# Learning a helical surface one mutation at a time: a minibinder for OHCU decarboxylase

The target is the bacterial enzyme 2-oxo-4-hydroxy-4-carboxy-5-ureidoimidazoline decarboxylase, or OHCU decarboxylase.

Target sequence: MATIQLEVLNESDFNEWQVALGWVFEHSPWVAEKAWIFRPFSSIDQLHQIMLQNVLEASYDQQIQLIRAHPNLATKLQISEISQKEQQGVGLDRLTSEEFAEFTESNDAYMQRFEFPFILAVRGQTKESILASMRERIHHTAEVELAKALNEIRKITLFRLKDLIIE

Starting binder, the first baseline: QYYLFSDEQEKELDRLQEELDKVLEKMEKSGDKNNPELVKELEEIDDQFDEFFLKYMKDKEKYKKFKKKYLQ

The predicted pose of the binder on its target:
């Protein structure tokens, strides 16, 4: 795991900043870009709060683009080194064929209803809690589910920042 | 352009983050991420974040409609 000191980030130029942080919000480097001018940051939490303000103040279209840039949960189960770290501790790498099919069917139904992927920060979750969340969230209104998706992104991005940055 | 959280909103986010950090620290010390009392506390904090985001987004839309209707 490559890490960087917060004070080094505070002293970085714009290109270095974007290389280090532009990926933290999925395919949405504008979030880190807008945070650049608020340097120096005293903590990871302060940096993250400014990035969240950038997301919450963004247009509906930008918020939807951010959400749609995330892989759905079934795709994450098959995939990346960063996603694998986020999945450690919950046992998702050990799903039965039947469990995987249920996750896949639930993701497909969710996508049909909301037209964006089911986003869940899986750190701290179990297989049972993830399935319960999927069963509950399919019944939300679009407004409630948008807010929920952004809160899940808050959790995912905070984990990413805390894994990357040493205070 | 302006930012963006009111003082009250910043205080609420700070409070939620502090409570979250406390629960996560307790879970780390116990080594039991399935402790029912700590799991319940985490869920309650998460619900409050959900409500914060939902309220923020509704308030932003109400302000945009008010501004468009009355302040153009």
């Amino acid at each position: 795991m490559a890490t960087i000191q917060l004070e080094v980030l505070n002293e970085s130029d714009f290109n270095e900043w974007q290389v280090a942080l532009g990926w933290v919000f999925e395919h949405s480097p504008w979030v880190a870009e807008k945070a650049w001018i608020f340097r120096p940051f005293s903590s990871i939490d302060q940096l993250h709060q400014i990035m969240l303000q950038n997301v919450l103040e963004a247009s509906y279209d930008q918020q939807i683009q951010l959400i749609r840039a995330h892989p759905n949960l079934a795709t994450k189960l098959q995939i990346s080194e960063i996603s694998q770290k986020e999945q450690q501790g919950v046992g998702l790498d050990r799903l039965t064929s039947e469990e995987f099919a249920e996750f896949t069917e639930s993701n497909d139904a969710y996508m049909q209803r909301f037209e964006f992927p089911f986003i869940l920060a899986v750190r701290g979750q179990t297989k049972e809690s993830i399935l319960a969340s999927m069963r509950e969230r399919i019944h939300h209104t679009a407004e409630v589910e948008l807010a929920k998706a952004l809160n899940e992104i808050r959790k995912i991005t905070l984990f990413r920042l805390k894994d990357l940055i040493i205070e | 352009q302006y930012y963006l959280f009111s003082d009250e909103q910043e205080k609420e986010l700070d409070r939620l983050q502090e409570e979250l950090d406390k629960v996560l620290e307790k879970m780390e010390k116990s080594g039991d991420k399935n402790n029912p009392e700590l799991v319940k506390e985490l869920e309650e904090i998460d619900d409050q974040f959900d409500e914060f985001f939902l309220k923020y987004m509704k308030d932003k839309e109400k302000y945009k409609k008010f501004k468009k209707k009355y302040l153009q």

The structures and binding outcomes described here all come from computational prediction; none were measured in a laboratory.

## F53Q

Phe53 sits on the binder's second helix. In the baseline model its aromatic ring lay against the target's Leu56, Ala147, Leu150, Asn151 and Arg154, a mostly greasy patch formed by helices. This variant replaced the ring with glutamine, a shorter side chain ending in a polar amide.

The mutation was predicted to destabilize the complex by a large margin, so Phe53 stayed. Gln53 kept only Leu56 and Asn151, and the binder's Leu54 lost its contact with the target's Val144. New contacts from the binder's Tyr3 and Met57 did not make up for this. The likely reason is that a polar amide is a poor match for a site lined by leucine and alanine.

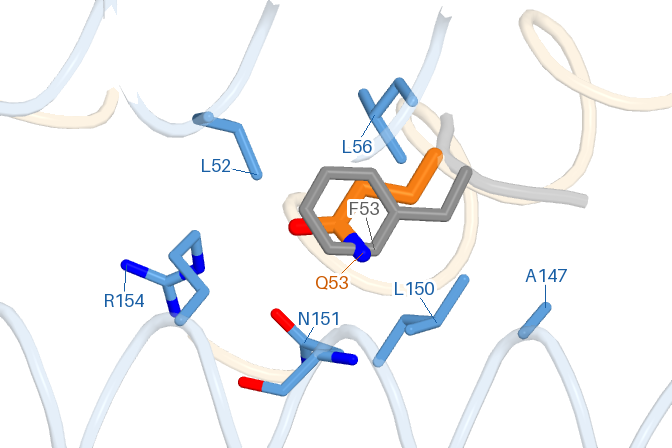
In gray, the baseline's Phe53; in orange, the Gln53 of F53Q; in blue, the target's Leu52, Leu56, Ala147, Leu150, Asn151 and Arg154. Here and below, any dashes link polar atoms that lie close in one sampled model; some don't hold up in repeat predictions, and the text doesn't count them.

## E8A

Glu8, on the binder's first helix, made no lasting contact with the target. Alanine removed its negative charge and most of its side chain.

Predicted affinity was essentially unchanged, and the baseline stood. Ala8 made no lasting contact either. With nothing at the interface to lose or gain, a flat result is what one would expect.

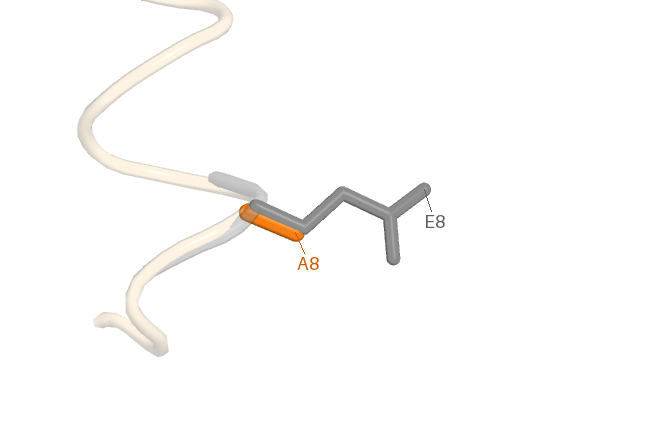
The E8A mutation, with no target residue close enough to be drawn.

## K33D

Lys33 lies in the loop between the binder's two helices and had no stable partner on the target. Aspartate reversed its charge from positive to negative.

By the score, this variant was level with the baseline, which was kept. Asp33 found no stable partner, although Tyr3, elsewhere on the binder, now rested on the target's Gln53. The loop position seems too remote from the target for even a charge reversal to matter much.

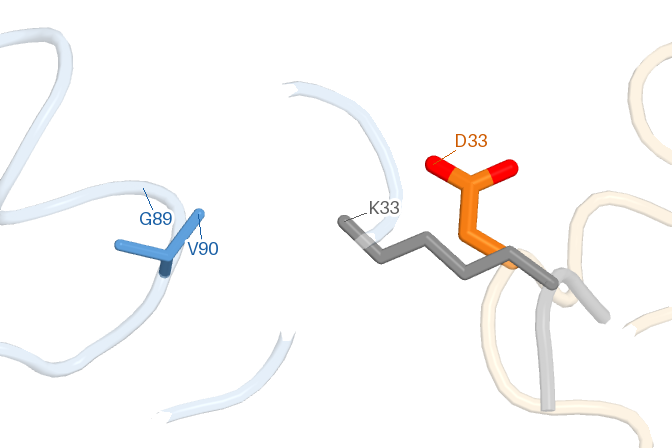
The K33D mutation, shown with the target's Gly89 and Val90.

## F53M

Position 53 came up again, with the baseline's Phe53 still set against Leu56, Ala147, Leu150, Asn151 and Arg154. Methionine is also hydrophobic, but it is flexible and has no ring.

The computed outcome was about equal to the baseline's, and Phe53 was retained. Met53 touched the target's Leu52, Leu56, Leu150 and Asn151, giving up Ala147 and Arg154. Set beside the glutamine result, this suggests that the site needs a hydrophobic side chain but not necessarily an aromatic one.

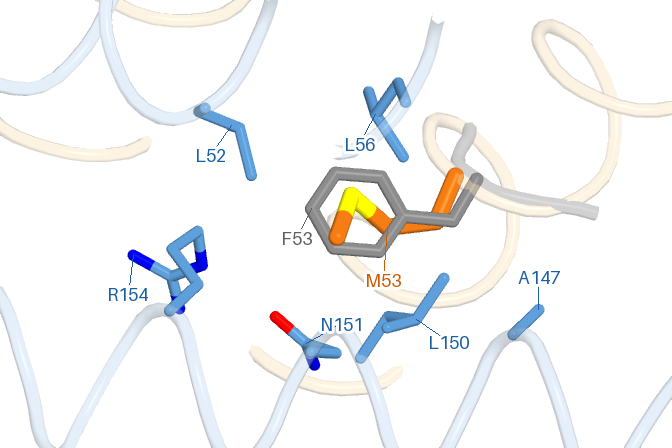
The F53M mutation among the target's Leu52, Leu56, Ala147, Leu150, Asn151 and Arg154.

## K60I

Lys60 is near the end of the contact surface on the second helix. Its side chain hydrogen-bonded to the backbone of the target's Leu56 and Ala58, where a target helix gives way to a loop. Isoleucine is hydrophobic and cannot form such a bond with its side chain.

This variant was predicted to bind more weakly, and Lys60 remained in the baseline. Ile60 made no lasting contact with the target. Met57 gained Leu56, while Phe53 lost Ala147. The missing hydrogen bonds are the most direct explanation.

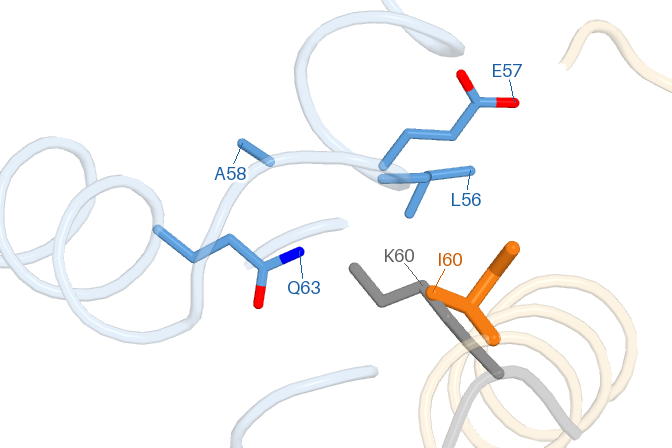
The K60I mutation beside the target's Leu56, Glu57, Ala58 and Gln63.

## F53Y

Here Phe53, with the same five target neighbors as before, became tyrosine. The two side chains are nearly identical, except that tyrosine carries a hydroxyl group at the tip of its ring.

The change was computed to be strongly unfavorable, and the baseline was left as it was. Tyr53 touched Leu52, Leu56, Asn151 and Arg154 but no longer reached Ala147 or Leu150. Other parts of the binder shifted too: Tyr2 and Tyr3 gained contacts, while Phe5 lost Leu56, Leu54 lost Glu143, and Tyr56 lost its hydrogen bond to Glu57. Since the hydroxyl is the only addition, its polarity or extra bulk probably suits this greasy site badly.

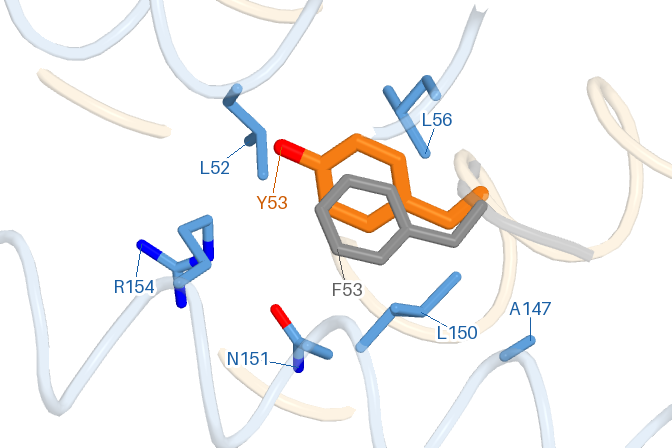
The F53Y mutation with the target's Leu52, Leu56, Ala147, Leu150, Asn151 and Arg154.

## K33M

Lys33, the loop residue without a stable target partner, was this time changed to methionine, exchanging a charged side chain for a hydrophobic one.

The prediction barely moved, and lysine was kept. Met33 made no lasting contact. Positive, negative and hydrophobic side chains all scored alike here, which fits a position outside the working interface.

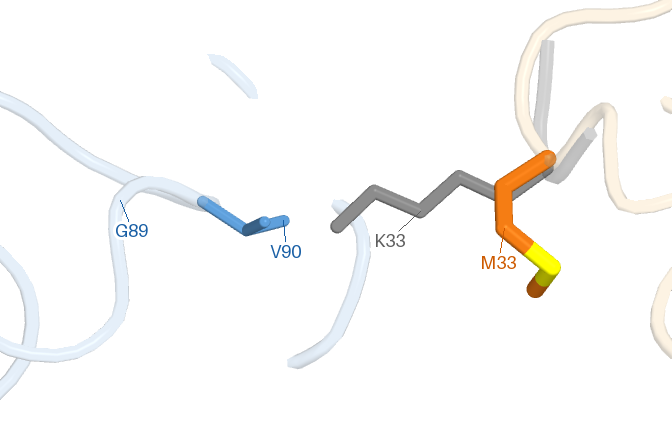
The K33M mutation, shown with the target's Gly89 and Val90.

## F53I

In this variant Phe53, still packed against Leu56, Ala147, Leu150, Asn151 and Arg154, became isoleucine, which is hydrophobic but smaller and branched close to the backbone.

The variant was predicted to bind more tightly, and F53I was carried forward into a new baseline. Ile53 kept four of the five contacts, losing only Arg154. Around it, Phe5 gained Leu52, and Met57 exchanged Leu146 and Ala147 for Leu56. A compact hydrophobic side chain may simply fit better among these leucines and alanine than a broad ring does.

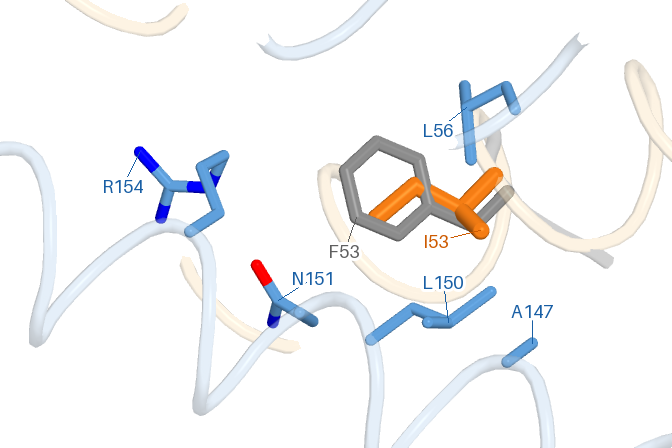
The F53I mutation with the target's Leu56, Ala147, Leu150, Asn151 and Arg154.

## Y3F

Tyr3, in the loop at the start of the binder, made only light contact with the target's Gln53 and Glu57. Phenylalanine kept the ring and dropped the hydroxyl.

The score hardly separated the two, so the F53I baseline stood. Phe3 still brushed Glu57 but not Gln53. The hydroxyl was apparently contributing little at this loosely held position.

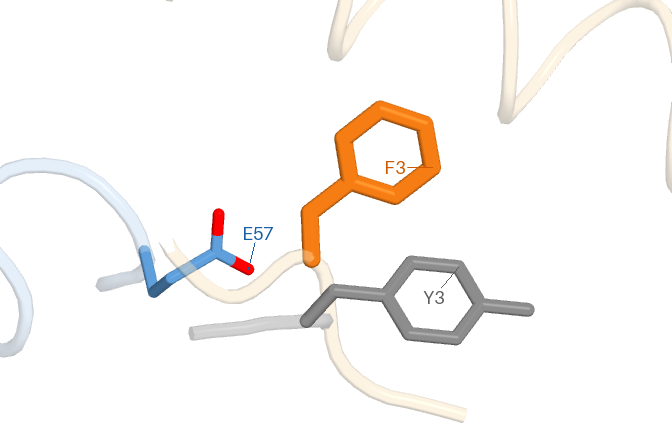
The Y3F mutation next to the target's Glu57.

## D14N

Asp14, on the first helix, hydrogen-bonded to the target's Gln49. Asparagine has almost the same shape but carries no charge.

Predicted affinity stayed about where it was, and aspartate was retained. Asn14 preserved the hydrogen bond to Gln49, and nearby Gln17 now packed against the target's Asp45. Glutamine can hydrogen-bond to either an acid or an amide, which probably explains the tolerance.

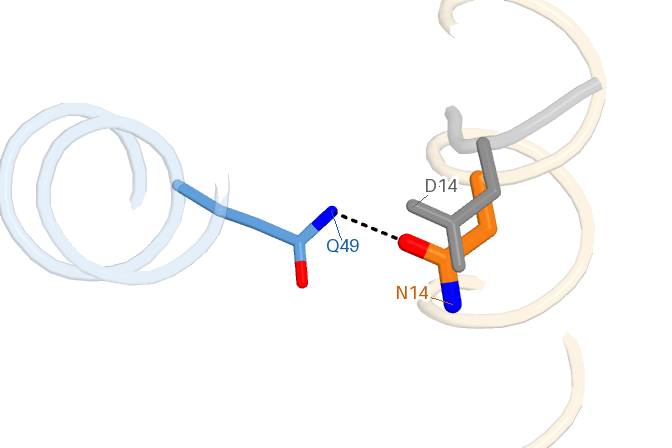
The D14N mutation and its partner on the target, Gln49.

## K60E

Lys60 again hydrogen-bonded through its side chain to the backbone of Leu56 and Ala58. Glutamate is polar, like lysine, but has the opposite charge.

This variant was inferior by the score, and Lys60 stayed. Glu60 made no lasting contact, and the whole binder shifted in the model, with some contacts gained and others lost. Isoleucine and glutamate have little in common, yet both lost the hydrogen bonds and both were predicted to be worse, which strengthens the case that lysine's bonds matter here.

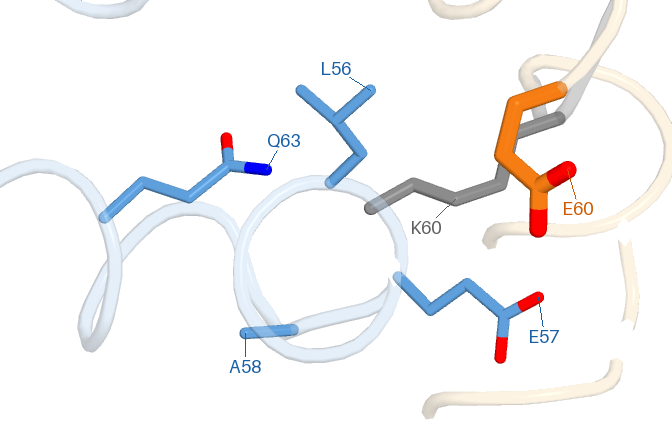
The K60E mutation beside the target's Leu56, Glu57, Ala58 and Gln63.

## Q17L

Gln17, on the first helix, lightly touched the target's Asp45, Arg154, Leu158 and Lys162. Leucine is similar in size but hydrophobic.

The outcome was a near tie, and glutamine remained. Leu17 settled against Asp45 alone. With mostly charged neighbors, a hydrophobic side chain had little obvious to gain.

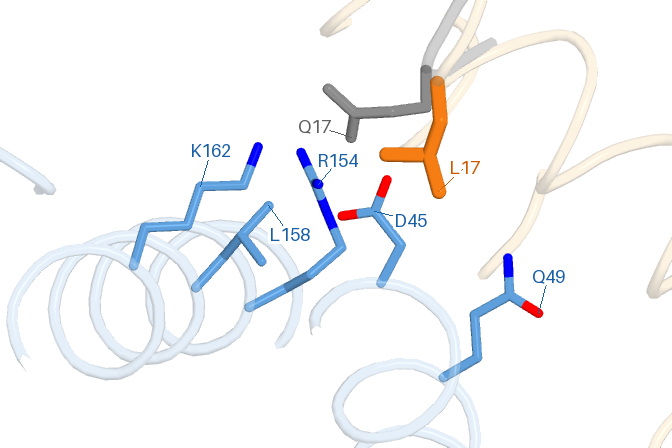
The Q17L mutation with the target's Asp45, Gln49, Arg154, Leu158 and Lys162.

## F5M

Phe5, in the binder's opening loop, packed on the target's Leu52, Gln53 and Leu56, while its backbone hydrogen-bonded to Gln53. Methionine exchanged the rigid ring for a flexible hydrophobic chain.

The mutation was computed to be favorable, and F5M joined F53I in the baseline. Met5 held on to Gln53 and Leu56, and its backbone now hydrogen-bonded to Glu57. The binder's Glu10 gained contacts with Gln49 and Gln53, though Tyr56 lost its hydrogen bond to Glu57 and Met57 lost Leu56. With so many simultaneous changes the contacts do not single out a cause, but methionine's flexibility may have helped the loop settle.

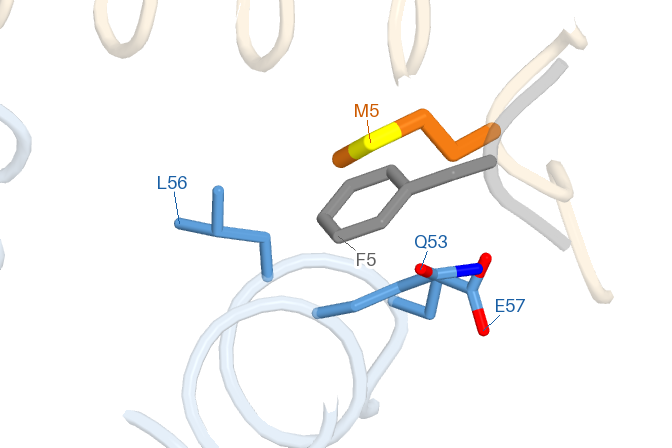
The F5M mutation, with the old binder laid onto the new pose, near the target's Gln53, Leu56 and Glu57.

## L20V

Leu20, on the first helix, only grazed the target's Arg154 and Leu158. Valine is a slightly shorter hydrophobic residue.

No meaningful difference was predicted, and leucine was kept. Val20 no longer had a lasting contact, and Gln17 lost its hydrogen bond to Asp45. The original contact was probably too slight for its loss to register.

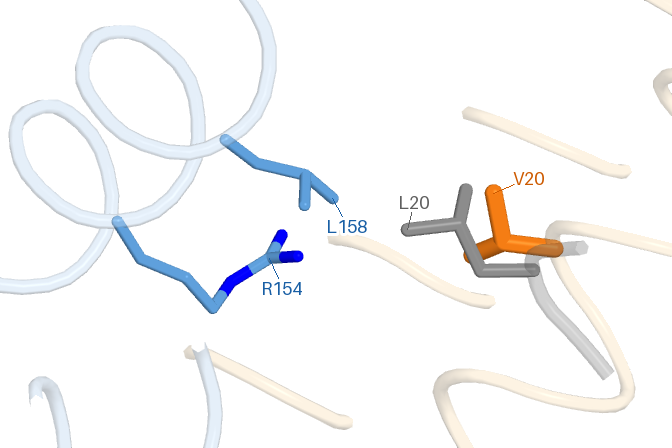
The L20V mutation near the target's Arg154 and Leu158.

## E10K

Glu10, at the start of the first helix, made a backbone hydrogen bond to Gln49, while its side chain packed on and hydrogen-bonded to Gln53. Lysine reversed the charge.

The variant came out roughly equal to the baseline, which was left alone. Lys10 kept the backbone hydrogen bond but lost the side-chain contacts with Gln53. Those contacts, which had appeared with F5M, therefore seem to add little by themselves.

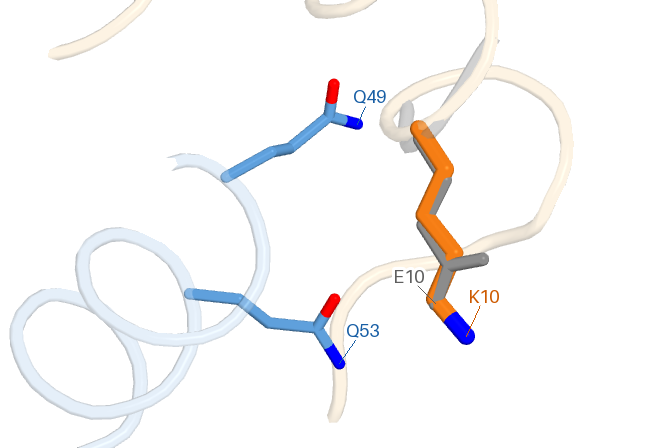
The E10K mutation with the target's Gln49 and Gln53.

## D21L

Asp21, on the first helix, formed a salt bridge with the target's Lys162, although it also sat near Asp45, which has the same negative charge. Leucine removed both the attraction and the repulsion.

The variant was predicted to bind more weakly, and aspartate stayed. Leu21 packed on Asp45, while Gln17 lost its own packing there. The salt bridge was probably worth more than relief from the nearby like charge.

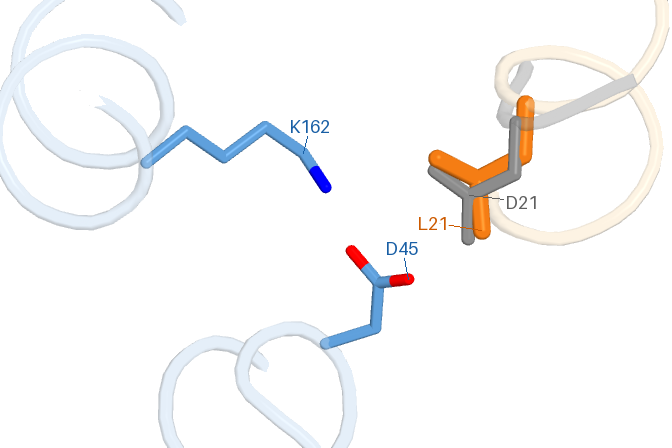
The D21L mutation between the target's Asp45 and Lys162.

## The final design

The best design carries two mutations, F53I and F5M, and its predicted affinity is far above that of the starting binder.

Final sequence: QYYLMSDEQEKELDRLQEELDKVLEKMEKSGDKNNPELVKELEEIDDQFDEFILKYMKDKEKYKKFKKKYLQ

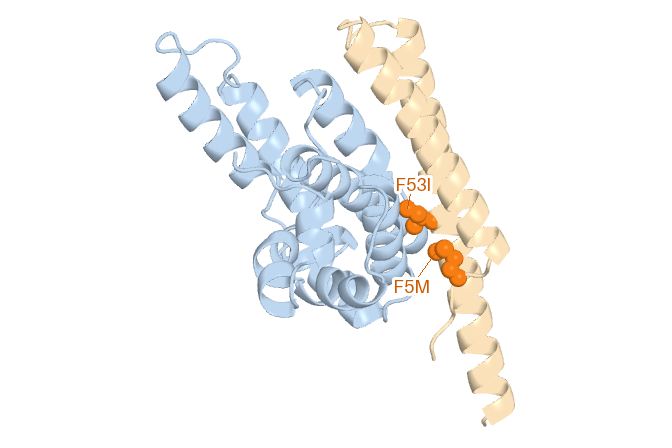
The whole final complex, with the target in pale blue, the binder in pale orange and the mutated side chains as orange spheres.

## What this target wants from a binder

The predictions favor a binder whose second helix places a compact hydrophobic residue at position 53, against the target's Leu56, Ala147 and Leu150. Isoleucine did best there, phenylalanine and methionine were about equal behind it, and glutamine and tyrosine were much worse. Polar groups are best avoided at that spot.

Position 60 favors lysine, whose side chain hydrogen-bonds to the backbone where the target's helix ends near Leu56 and Ala58. Neither a hydrophobic nor an acidic replacement kept those bonds. Position 21 favors an acid facing Lys162, although leucine was the only alternative tried. At position 5, methionine was preferred to phenylalanine, but the surrounding contacts changed too, so the reason remains open.

Other residues on the second helix also appear to support the modelled interface, though none was varied. Asp46 and Asp50 form salt bridges with the target's basic residues, including Lys148, and Leu54 packs on Glu143, Val144 and Ala147.

Positions 3, 8, 10, 14, 17, 20 and 33 tolerated the changes tried, which makes them reasonable places to adjust other properties. A contact seen in a model is not always one the prediction depends on: Glu10 lost its side-chain contacts at almost no predicted cost, while Lys60 could not.